# Building a Helical Minibinder Against a Bacterial Glutaredoxin

Target, a bacterial glutaredoxin: MKIQIYTTQICPFCTAAKQLLSSKALPFDEIKVDNNPNLRAEMERLSGQYTVPQIWVSGSHVGGYTDLVECDRSGRLDAMLDD

Starting binder, 66 residues: SSIEGMTWDEIAKLVPDDMKAEYEEHKETYQKVKEILGESEVKEVEKLIIPYFEKMFEAAQKKANS

Backbone model:
Amino acid sequence: MKIQIYTTQICPFCTAAKQLLSSKALPFDEIKVDNNPNLRAEMERLSGQYTVPQIWVSGSHVGGYTDLVECDRSGRLDAMLDD
Amino acid sequence: SSIEGMTWDEIAKLVPDDMKAEYEEHKETYQKVKEILGESEVKEVEKLIIPYFEKMFEAAQKKANS
Repeated sequence: MKIQIYTTQICPFCTAAKQLLSSKALPFDEIKVDNNPNLRAEMERLSGQYTVPQIWVSGSHVGGYTDLVECDRSGRLDAMLDD
Repeated sequence: SSIEGMTWDEIAKLVPDDMKAEYEEHKETYQKVKEILGESEVKEVEKLIIPYFEKMFEAAQKKANS
């Protein structure tokens, strides 16, 4: 899928991010990093950040929840998906 | 909801010790939401996640009492 999101189970903003994507009928791959230090380290290496959620759209790192909301509000999310 | 209207700092006082590390990881994001998106957006997000935290706190309370 064009969208990937890294999450944990106890993560309020992961829930909010997934609900935003679902409300737009956008499919995504969820990568759960709970109890998986190798995946958590890979997320940190790829994003430069240790926090969840982290979102990629069409291979580009969007950032966390606030970045996703700003991306959506600006219309950039839809534009990235047309690419 | 029993925690509706509580601040993140008030909720943090109720978080069990074995869950505090994960809770603190999300506090940074919560502060960014307040700062960038505003207090009303924080309240809307809280409505989506409050039931999730309530179930977490109830489960932790049961373990502490057993």

Glutaredoxins are small enzymes that use active-site cysteines to reduce disulfides. The site studied here includes the target's Pro12 and Phe13, which lie between two cysteines. Around them are Ile10 and Thr51 in loops, and Thr15, Ala16, Gln19, Tyr65, Thr66, Val69, Glu70 and Arg73 in helices. It is a largely greasy surface with a positive charge at one edge, and the binder covers it with its second and third helices.

No binding was measured for any design here: structures and outcomes alike are computed. Each variant was compared with the incumbent, the best design so far, and replaced it only if predicted to be better.

## 1. Phenylalanine at 26, glutamine at 37

This variant put phenylalanine in place of His26 and glutamine in place of Leu37, both in the binder's helix 2. His26 had rested against the target's Pro12, and Leu37 against its Val69. The pair was predicted to bind more weakly, so the starting design stayed the incumbent. The model gave no reliable placement for the new side chains. Glutamine's polarity may suit greasy Val69 less well, but either mutation could be responsible.

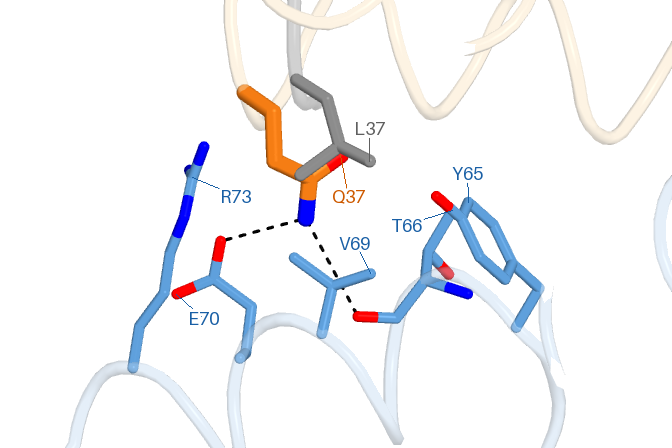
Glutamine (orange) in place of the binder's Leu37 (gray), near the target's Tyr65, Thr66, Val69, Glu70 and Arg73 (blue). Here and below, any dashes link polar atoms that lie close in one sampled model; the text counts only contacts that most of the models share.

## 2. Histidine at 29, aspartate at 41

Histidine came in place of Thr29, which sat against the target's Phe13 from helix 2. Aspartate came in place of Glu41, whose negative charge paired with the target's Arg73 from helix 3. Together they were expected to hurt, and the incumbent was kept. With no dependable pose, the new contacts are unknown. Histidine is bulkier than threonine and may crowd Phe13, though the shorter acid could also have contributed.

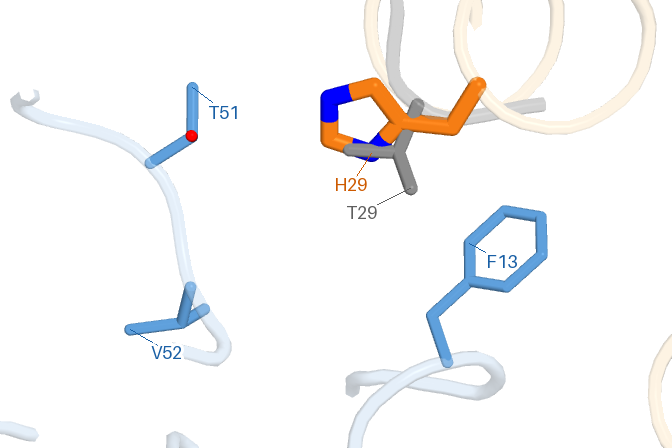
Histidine in place of the binder's Thr29, with the target's Phe13, Thr51 and Val52.

## 3. Lysine at 22, leucine at 32

Two residues at the margin of the interface changed: lysine in place of Glu22, which only grazed the target's Ile10, and leucine in place of Lys32, which made slight contact with its Thr66. The variant was expected to be a weaker binder and was not carried forward. Its pose was too uncertain to read. The original contacts were so light that they don't explain the loss.

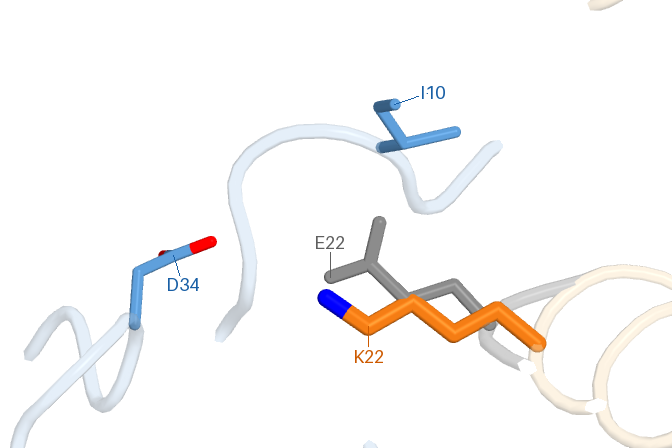
Lysine in place of the binder's Glu22, with the target's Ile10 and Asp34.

## 4. Tyrosine at 26, leucine at 53

Here tyrosine stood in place of His26, the helix 2 neighbor of the target's Pro12. Leucine stood in place of Phe53, a helix 3 residue that brushed the same proline. The prediction was weaker binding, and the starting design remained the incumbent. The modelled interface was again unreliable. Tyrosine is larger than histidine and may fit less easily beside Pro12, but the loss of Phe53's ring is not separated from that effect.

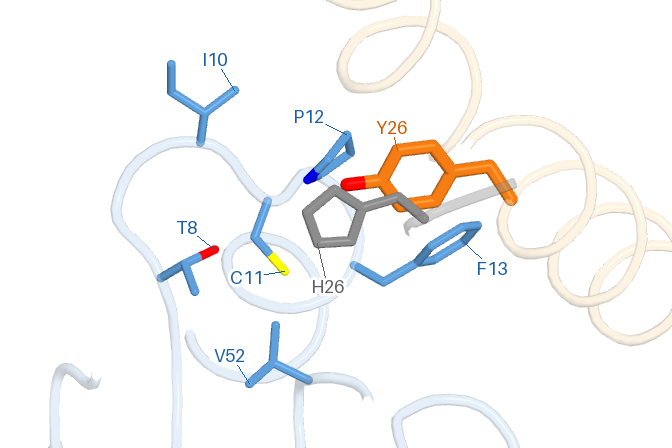
Tyrosine in place of the binder's His26, with the target's Thr8, Ile10, Cys11, Pro12, Phe13 and Val52.

## 5. Leucine at 49, asparagine at 55

Both mutations were in helix 3. Leucine replaced Ile49, which lay against the target's Pro12, and asparagine replaced Lys55, which had no steady contact with the target. This variant was predicted to bind more tightly and became the new incumbent, carrying both mutations. Leu49 kept Pro12 and added Phe13. That extra greasy contact is a plausible source of the gain, though the change at 55 was not tested apart from it.

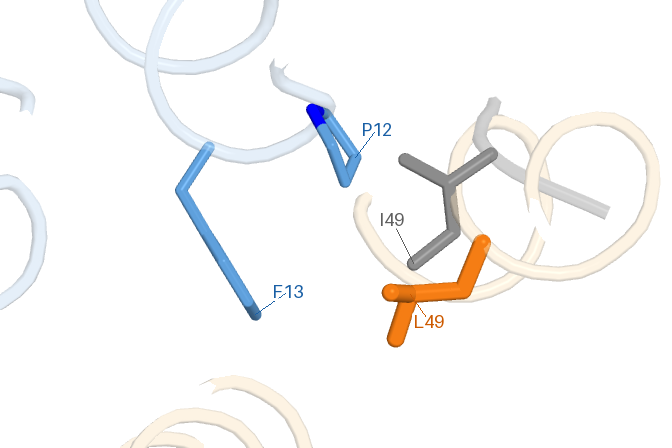
Leucine in place of the binder's Ile49, with the old binder laid onto the new pose beside the target's Pro12 and Phe13.

## 6. Glutamine at 37, phenylalanine at 49

Glutamine was tried again in place of Leu37, which in the incumbent touched the target's Thr66, Val69 and Arg73 and made a backbone hydrogen bond to Arg73. Phenylalanine took the place of Leu49, the neighbor of Pro12 and Phe13. The combination was predicted to be harmless, about level with the incumbent, which was retained. Gln37 kept Val69 and gained a hydrogen bond to the target's Tyr65, while the binder's Glu41 lost its own bond to that tyrosine. Phe49 held both of its contacts. The polar gain may have offset the lost packing.

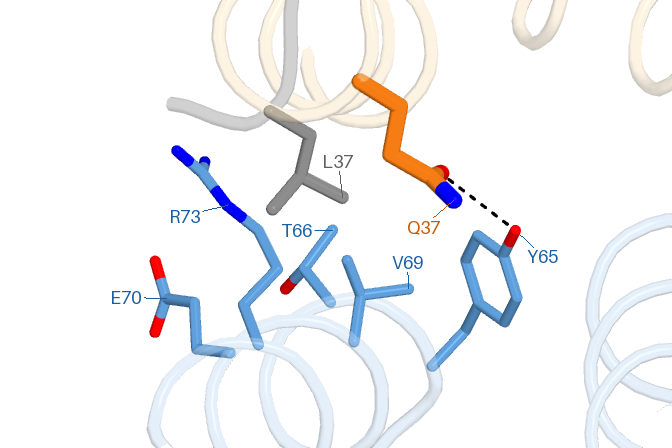
Glutamine in place of the binder's Leu37, with the target's Tyr65, Thr66, Val69, Glu70 and Arg73.

## 7. Arginine at 22, proline at 52

Arginine went in place of Glu22, now without a steady target contact, and proline in place of Tyr52, a helix 3 residue set against the target's Ile10 and Pro12. The variant was predicted to bind far more weakly, and the incumbent stood. No trustworthy pose emerged. Proline tends to disrupt helices and also removes tyrosine's aromatic ring, so it is the likelier culprit, though not a proven one.

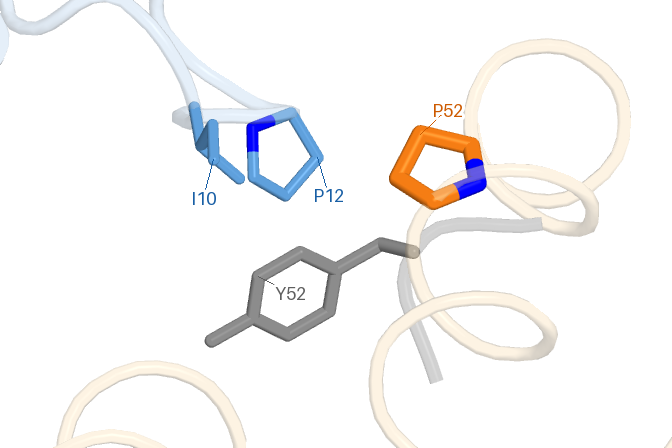
Proline in place of the binder's Tyr52, with the variant laid onto the earlier design's pose near the target's Ile10 and Pro12.

## 8. Methionine at 37, isoleucine at 48

Methionine was placed at Leu37, with its contacts to the target's Thr66, Val69 and Arg73. Isoleucine was placed at Leu48, a helix 3 residue against Pro12, Thr15 and Ala16. Although both swaps kept the surface greasy, they were expected to hurt badly, and neither was carried forward. The new contacts could not be resolved. Isoleucine branches closer to the backbone than leucine and may fill the space at 48 less well.

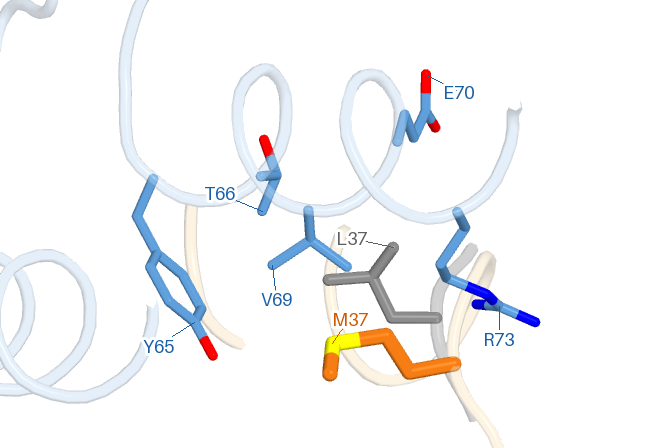
Methionine in place of the binder's Leu37, with the target's Tyr65, Thr66, Val69, Glu70 and Arg73.

## 9. Tyrosine at 29, glutamine at 37

Tyrosine replaced Thr29, the small residue facing the target's Phe13, while glutamine once more replaced Leu37, with its contacts to Thr66, Val69 and Arg73. A much weaker binder was expected, so the incumbent did not change. The pose was not dependable. Tyrosine's bulk may be hard to fit where threonine sat, but glutamine's share of the loss remains open.

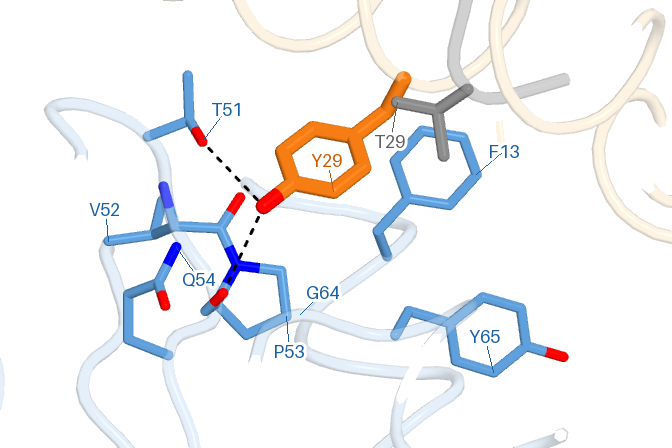
Tyrosine in place of the binder's Thr29, with the target's Phe13, Thr51, Val52, Pro53, Gln54, Gly64 and Tyr65.

## 10. Valine at 48, isoleucine at 49

Two adjacent helix 3 leucines changed together: valine in place of Leu48, which met the target's Pro12, Thr15 and Ala16, and isoleucine in place of Leu49, which met Pro12 and Phe13. The variant was predicted to be strongly harmful and was dropped. No new contacts could be read with confidence. Both replacements branch near the backbone, and valine is also smaller, so the greasy fit probably suffered.

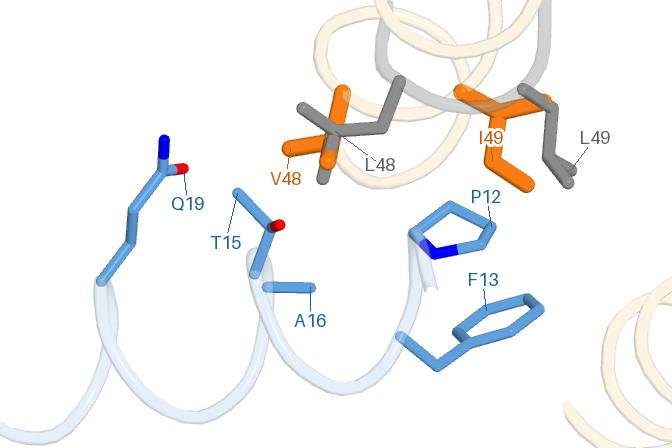
Valine and isoleucine in place of the binder's Leu48 and Leu49, with the target's Pro12, Phe13, Thr15, Ala16 and Gln19.

## 11. Serine at 29, alanine at 49

Serine came in place of Thr29, the neighbor of the target's Phe13, and alanine in place of Leu49, which touched both Pro12 and Phe13. Weaker binding was predicted, and the incumbent held. Ser29 still reached Phe13, but Ala49 kept only Pro12. The binder's His26 also lost Phe13, and its Val33 lost Tyr65. New polar contacts appeared, including a salt bridge from the binder's Glu25 to the target's Arg40, without a predicted net benefit. Alanine's small size is the simplest explanation.

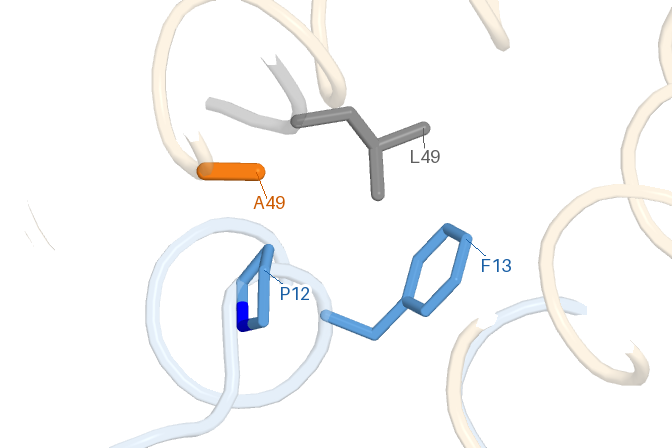
Alanine in place of the binder's Leu49, with the target's Pro12 and Phe13.

## 12. Valine at 23, alanine at 58

Valine replaced Tyr23 in helix 2, and alanine replaced Glu58 in helix 3. Neither original residue had a steady contact with the target. The variant was expected to be a stronger binder, and both mutations passed into the new incumbent. The replacements didn't touch the target either, so the contacts offer no explanation for the gain.

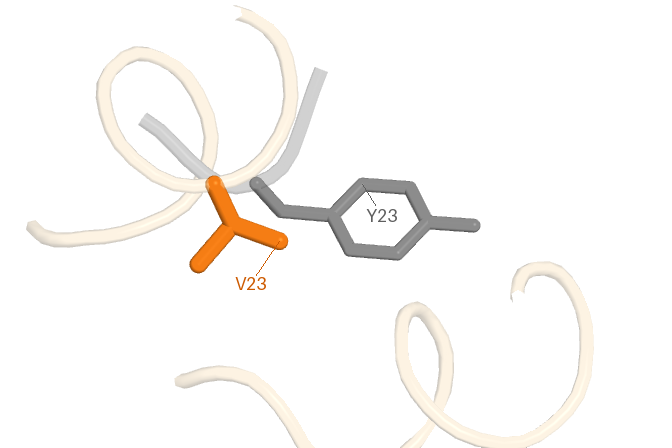
Valine in place of the binder's Tyr23, with no target residue close enough to be drawn.

## 13. Aspartate at 41, tyrosine at 48

Aspartate returned in place of Glu41, which was now hydrogen-bonded to the target's Tyr65. Tyrosine came in place of Leu48, set against Pro12, Thr15 and Ala16. Tighter binding was predicted, and the variant became the incumbent with both mutations. Asp41 formed a salt bridge with the target's Arg73. Tyr48 kept its three neighbors and added Gln19, perhaps because its larger, partly polar side chain covers more of this mixed surface. The binder's Leu37 lost its contacts with Arg73, so the gain was not free of cost.

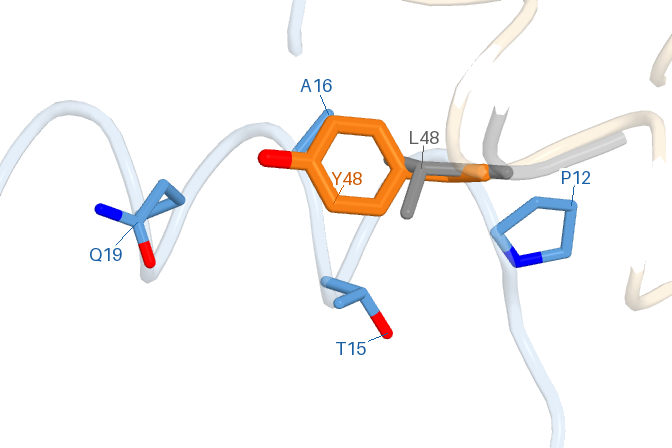
Tyrosine in place of the binder's Leu48, with the target's Pro12, Thr15, Ala16 and Gln19.

## 14. Aspartate at 28, threonine at 33

Both changes fell in helix 2: aspartate in place of Glu28, which had no steady target contact, and threonine in place of Val33, which lay against the target's Tyr65. The pair was expected to hurt, leaving the incumbent in place. Thr33 made only faint contact with Phe13, Tyr65 and Thr66, and the binder's Ile36 lost Thr66. Threonine is more polar than valine and probably suits this greasy spot less well.

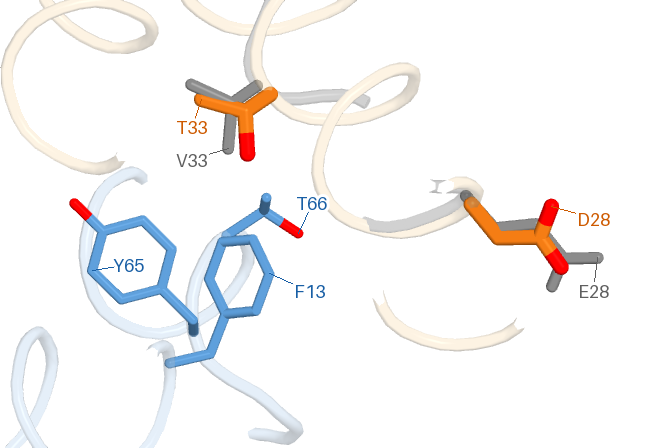
Threonine and aspartate in place of the binder's Val33 and Glu28, with the target's Phe13, Tyr65 and Thr66.

## 15. Phenylalanine at 30, threonine at 33

Threonine was tried again in place of Val33, the neighbor of the target's Tyr65, this time with phenylalanine in place of Tyr30, which had light contact with Phe13. The variant was predicted to bind far more weakly and was not kept. Phe30 touched Phe13 as lightly as before. Thr33 again made only loose contacts, and Ile36 again lost Thr66. Threonine's polarity remains a reasonable suspect, but the contacts don't show why this pairing fared so badly.

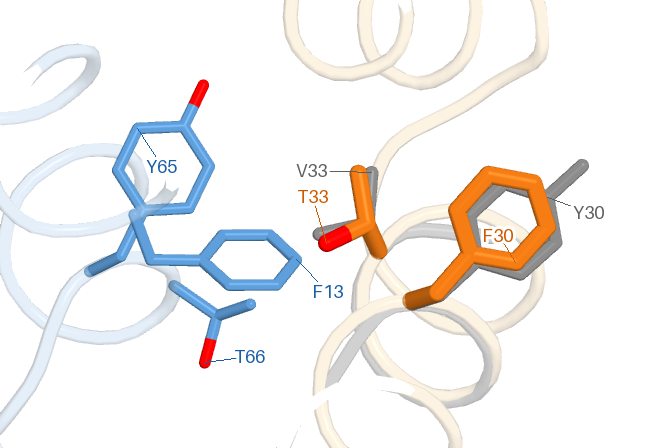
Threonine and phenylalanine in place of the binder's Val33 and Tyr30, with the target's Phe13, Tyr65 and Thr66.

## 16. Lysine at 35, leucine at 48

Lysine replaced Glu35, a helix 2 residue without a steady target contact. Leucine returned in place of Tyr48, which covered the target's Pro12, Thr15, Ala16 and Gln19. The result was expected to be a much weaker binder, and Tyr48 stayed in the incumbent. Leu48 no longer met Gln19, and the binder's Ile36 and Leu37 both lost Thr66. The smaller side chain may explain part of this, with the charge reversal at 35 as a second possibility.

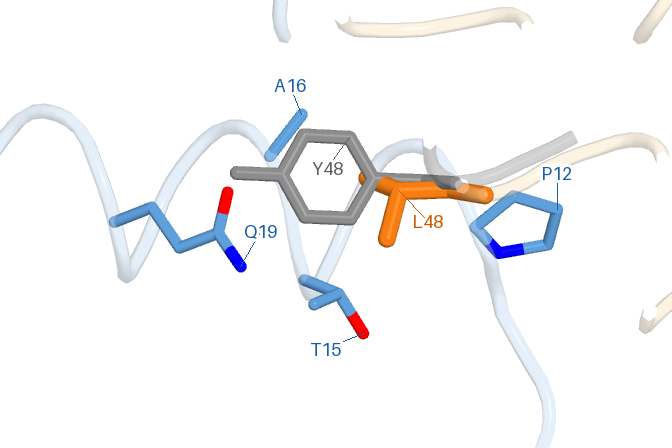
Leucine in place of the binder's Tyr48, alongside lysine at 35, with the target's Pro12, Thr15, Ala16 and Gln19.

## 17. Glutamate at 31, leucine at 48

Glutamate replaced Gln31, which had no steady contact with the target, and leucine again replaced Tyr48, with its four target neighbors. A large loss was predicted, and the incumbent was unchanged. Leu48 kept only Thr15 and Ala16. The binder's Glu25 lost Thr51 and its His26 lost Pro12, while Ile36 exchanged Thr66 for Val69 and Arg73. Leucine's smaller reach again fits the result, though the added charge at 31 may matter too.

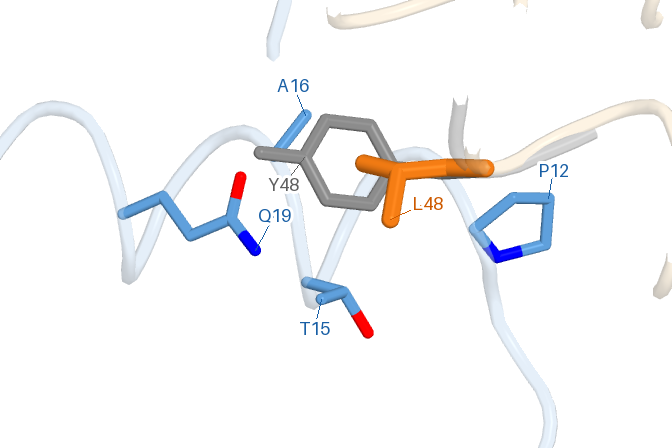
Leucine in place of the binder's Tyr48, alongside glutamate at 31, with the target's Pro12, Thr15, Ala16 and Gln19.

## 18. Leucine at 48, isoleucine at 57

Leucine stood in place of Tyr48, giving up a side chain that met Pro12, Thr15, Ala16 and Gln19, and isoleucine in place of Phe57, a helix 3 residue away from the target. The variant was predicted to be severely harmful and was rejected. Leu48 lost Gln19, Ile36 lost Thr66, and Ile57 made no steady target contact. Losing tyrosine's larger aromatic surface is a likely reason, although Phe57 may have a role the contacts don't reveal.

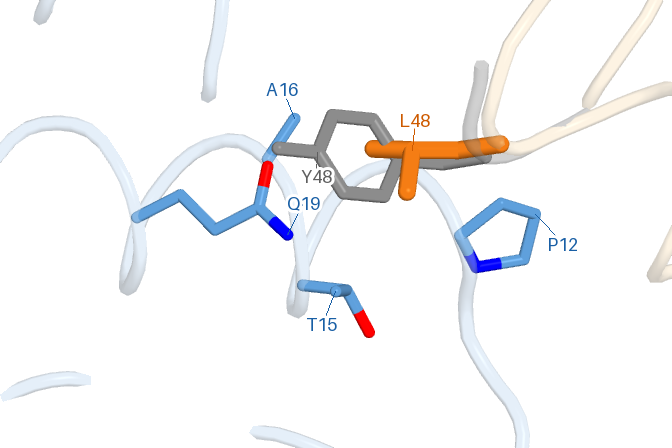
Leucine in place of the binder's Tyr48, alongside isoleucine at 57, with the target's Pro12, Thr15, Ala16 and Gln19.

## The best design

The best design was the variant that introduced Asp41 and Tyr48, which also carried Leu49, Asn55, Val23 and Ala58. It was predicted to bind far more tightly than the starting binder.

Final design: SSIEGMTWDEIAKLVPDDMKAEVEEHKETYQKVKEILGESDVKEVEKYLIPYFENMFAAAQKKANS

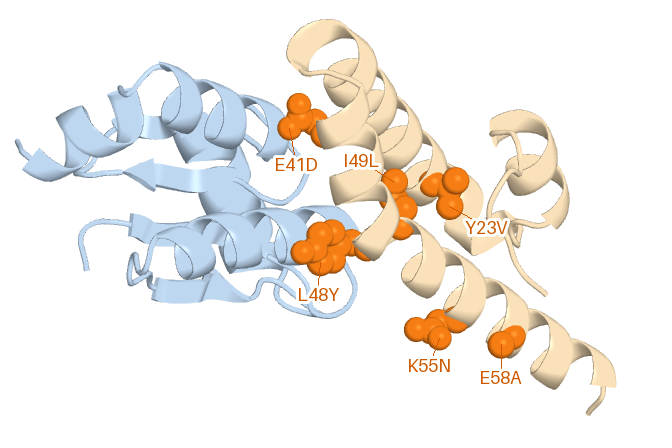
The whole final complex, with the target in pale blue, the binder in pale orange and the side chains that differ from the start as orange spheres.

## What this target wants from a binder

The predictions favor a greasy center built from helix 3. At 49, leucine covers the target's Pro12 and Phe13. Phenylalanine kept those contacts in a variant that broke even, while alanine and isoleucine appeared in weaker ones. At 48, the predictions favor tyrosine across Pro12, Thr15, Ala16 and Gln19. Three returns to leucine, each with a different partner mutation, were all predicted to be much worse, which makes this the best-supported lesson. Valine and isoleucine there also fared badly, in paired changes.

Helix 2 should stay compact and mostly greasy. Valine at 33 suits Tyr65 better than threonine did in two variants. Threonine at 29 is the safest choice beside Phe13, since histidine, tyrosine and serine all came in weaker variants. Histidine at 26 likewise outlasted phenylalanine and tyrosine. Leucine at 37 remains preferred near Thr66 and Val69, but glutamine's results depended on its partners, so that lesson is tentative.

At the charged edge, an acid at 41 can pair with the target's Arg73. Aspartate belongs to the best design but also appeared in a weaker variant, so its advantage over glutamate is unsettled. Tyrosine at 52 is worth keeping against Ile10 and Pro12, and proline is best avoided within that helix. Val45 and Ile36 also line the interface, against Phe13 and Tyr65 and against Thr66 and Glu70 respectively, but neither was varied. Finally, the gain from Val23 and Ala58 is a reminder that positions away from the target can matter for reasons the contacts don't show.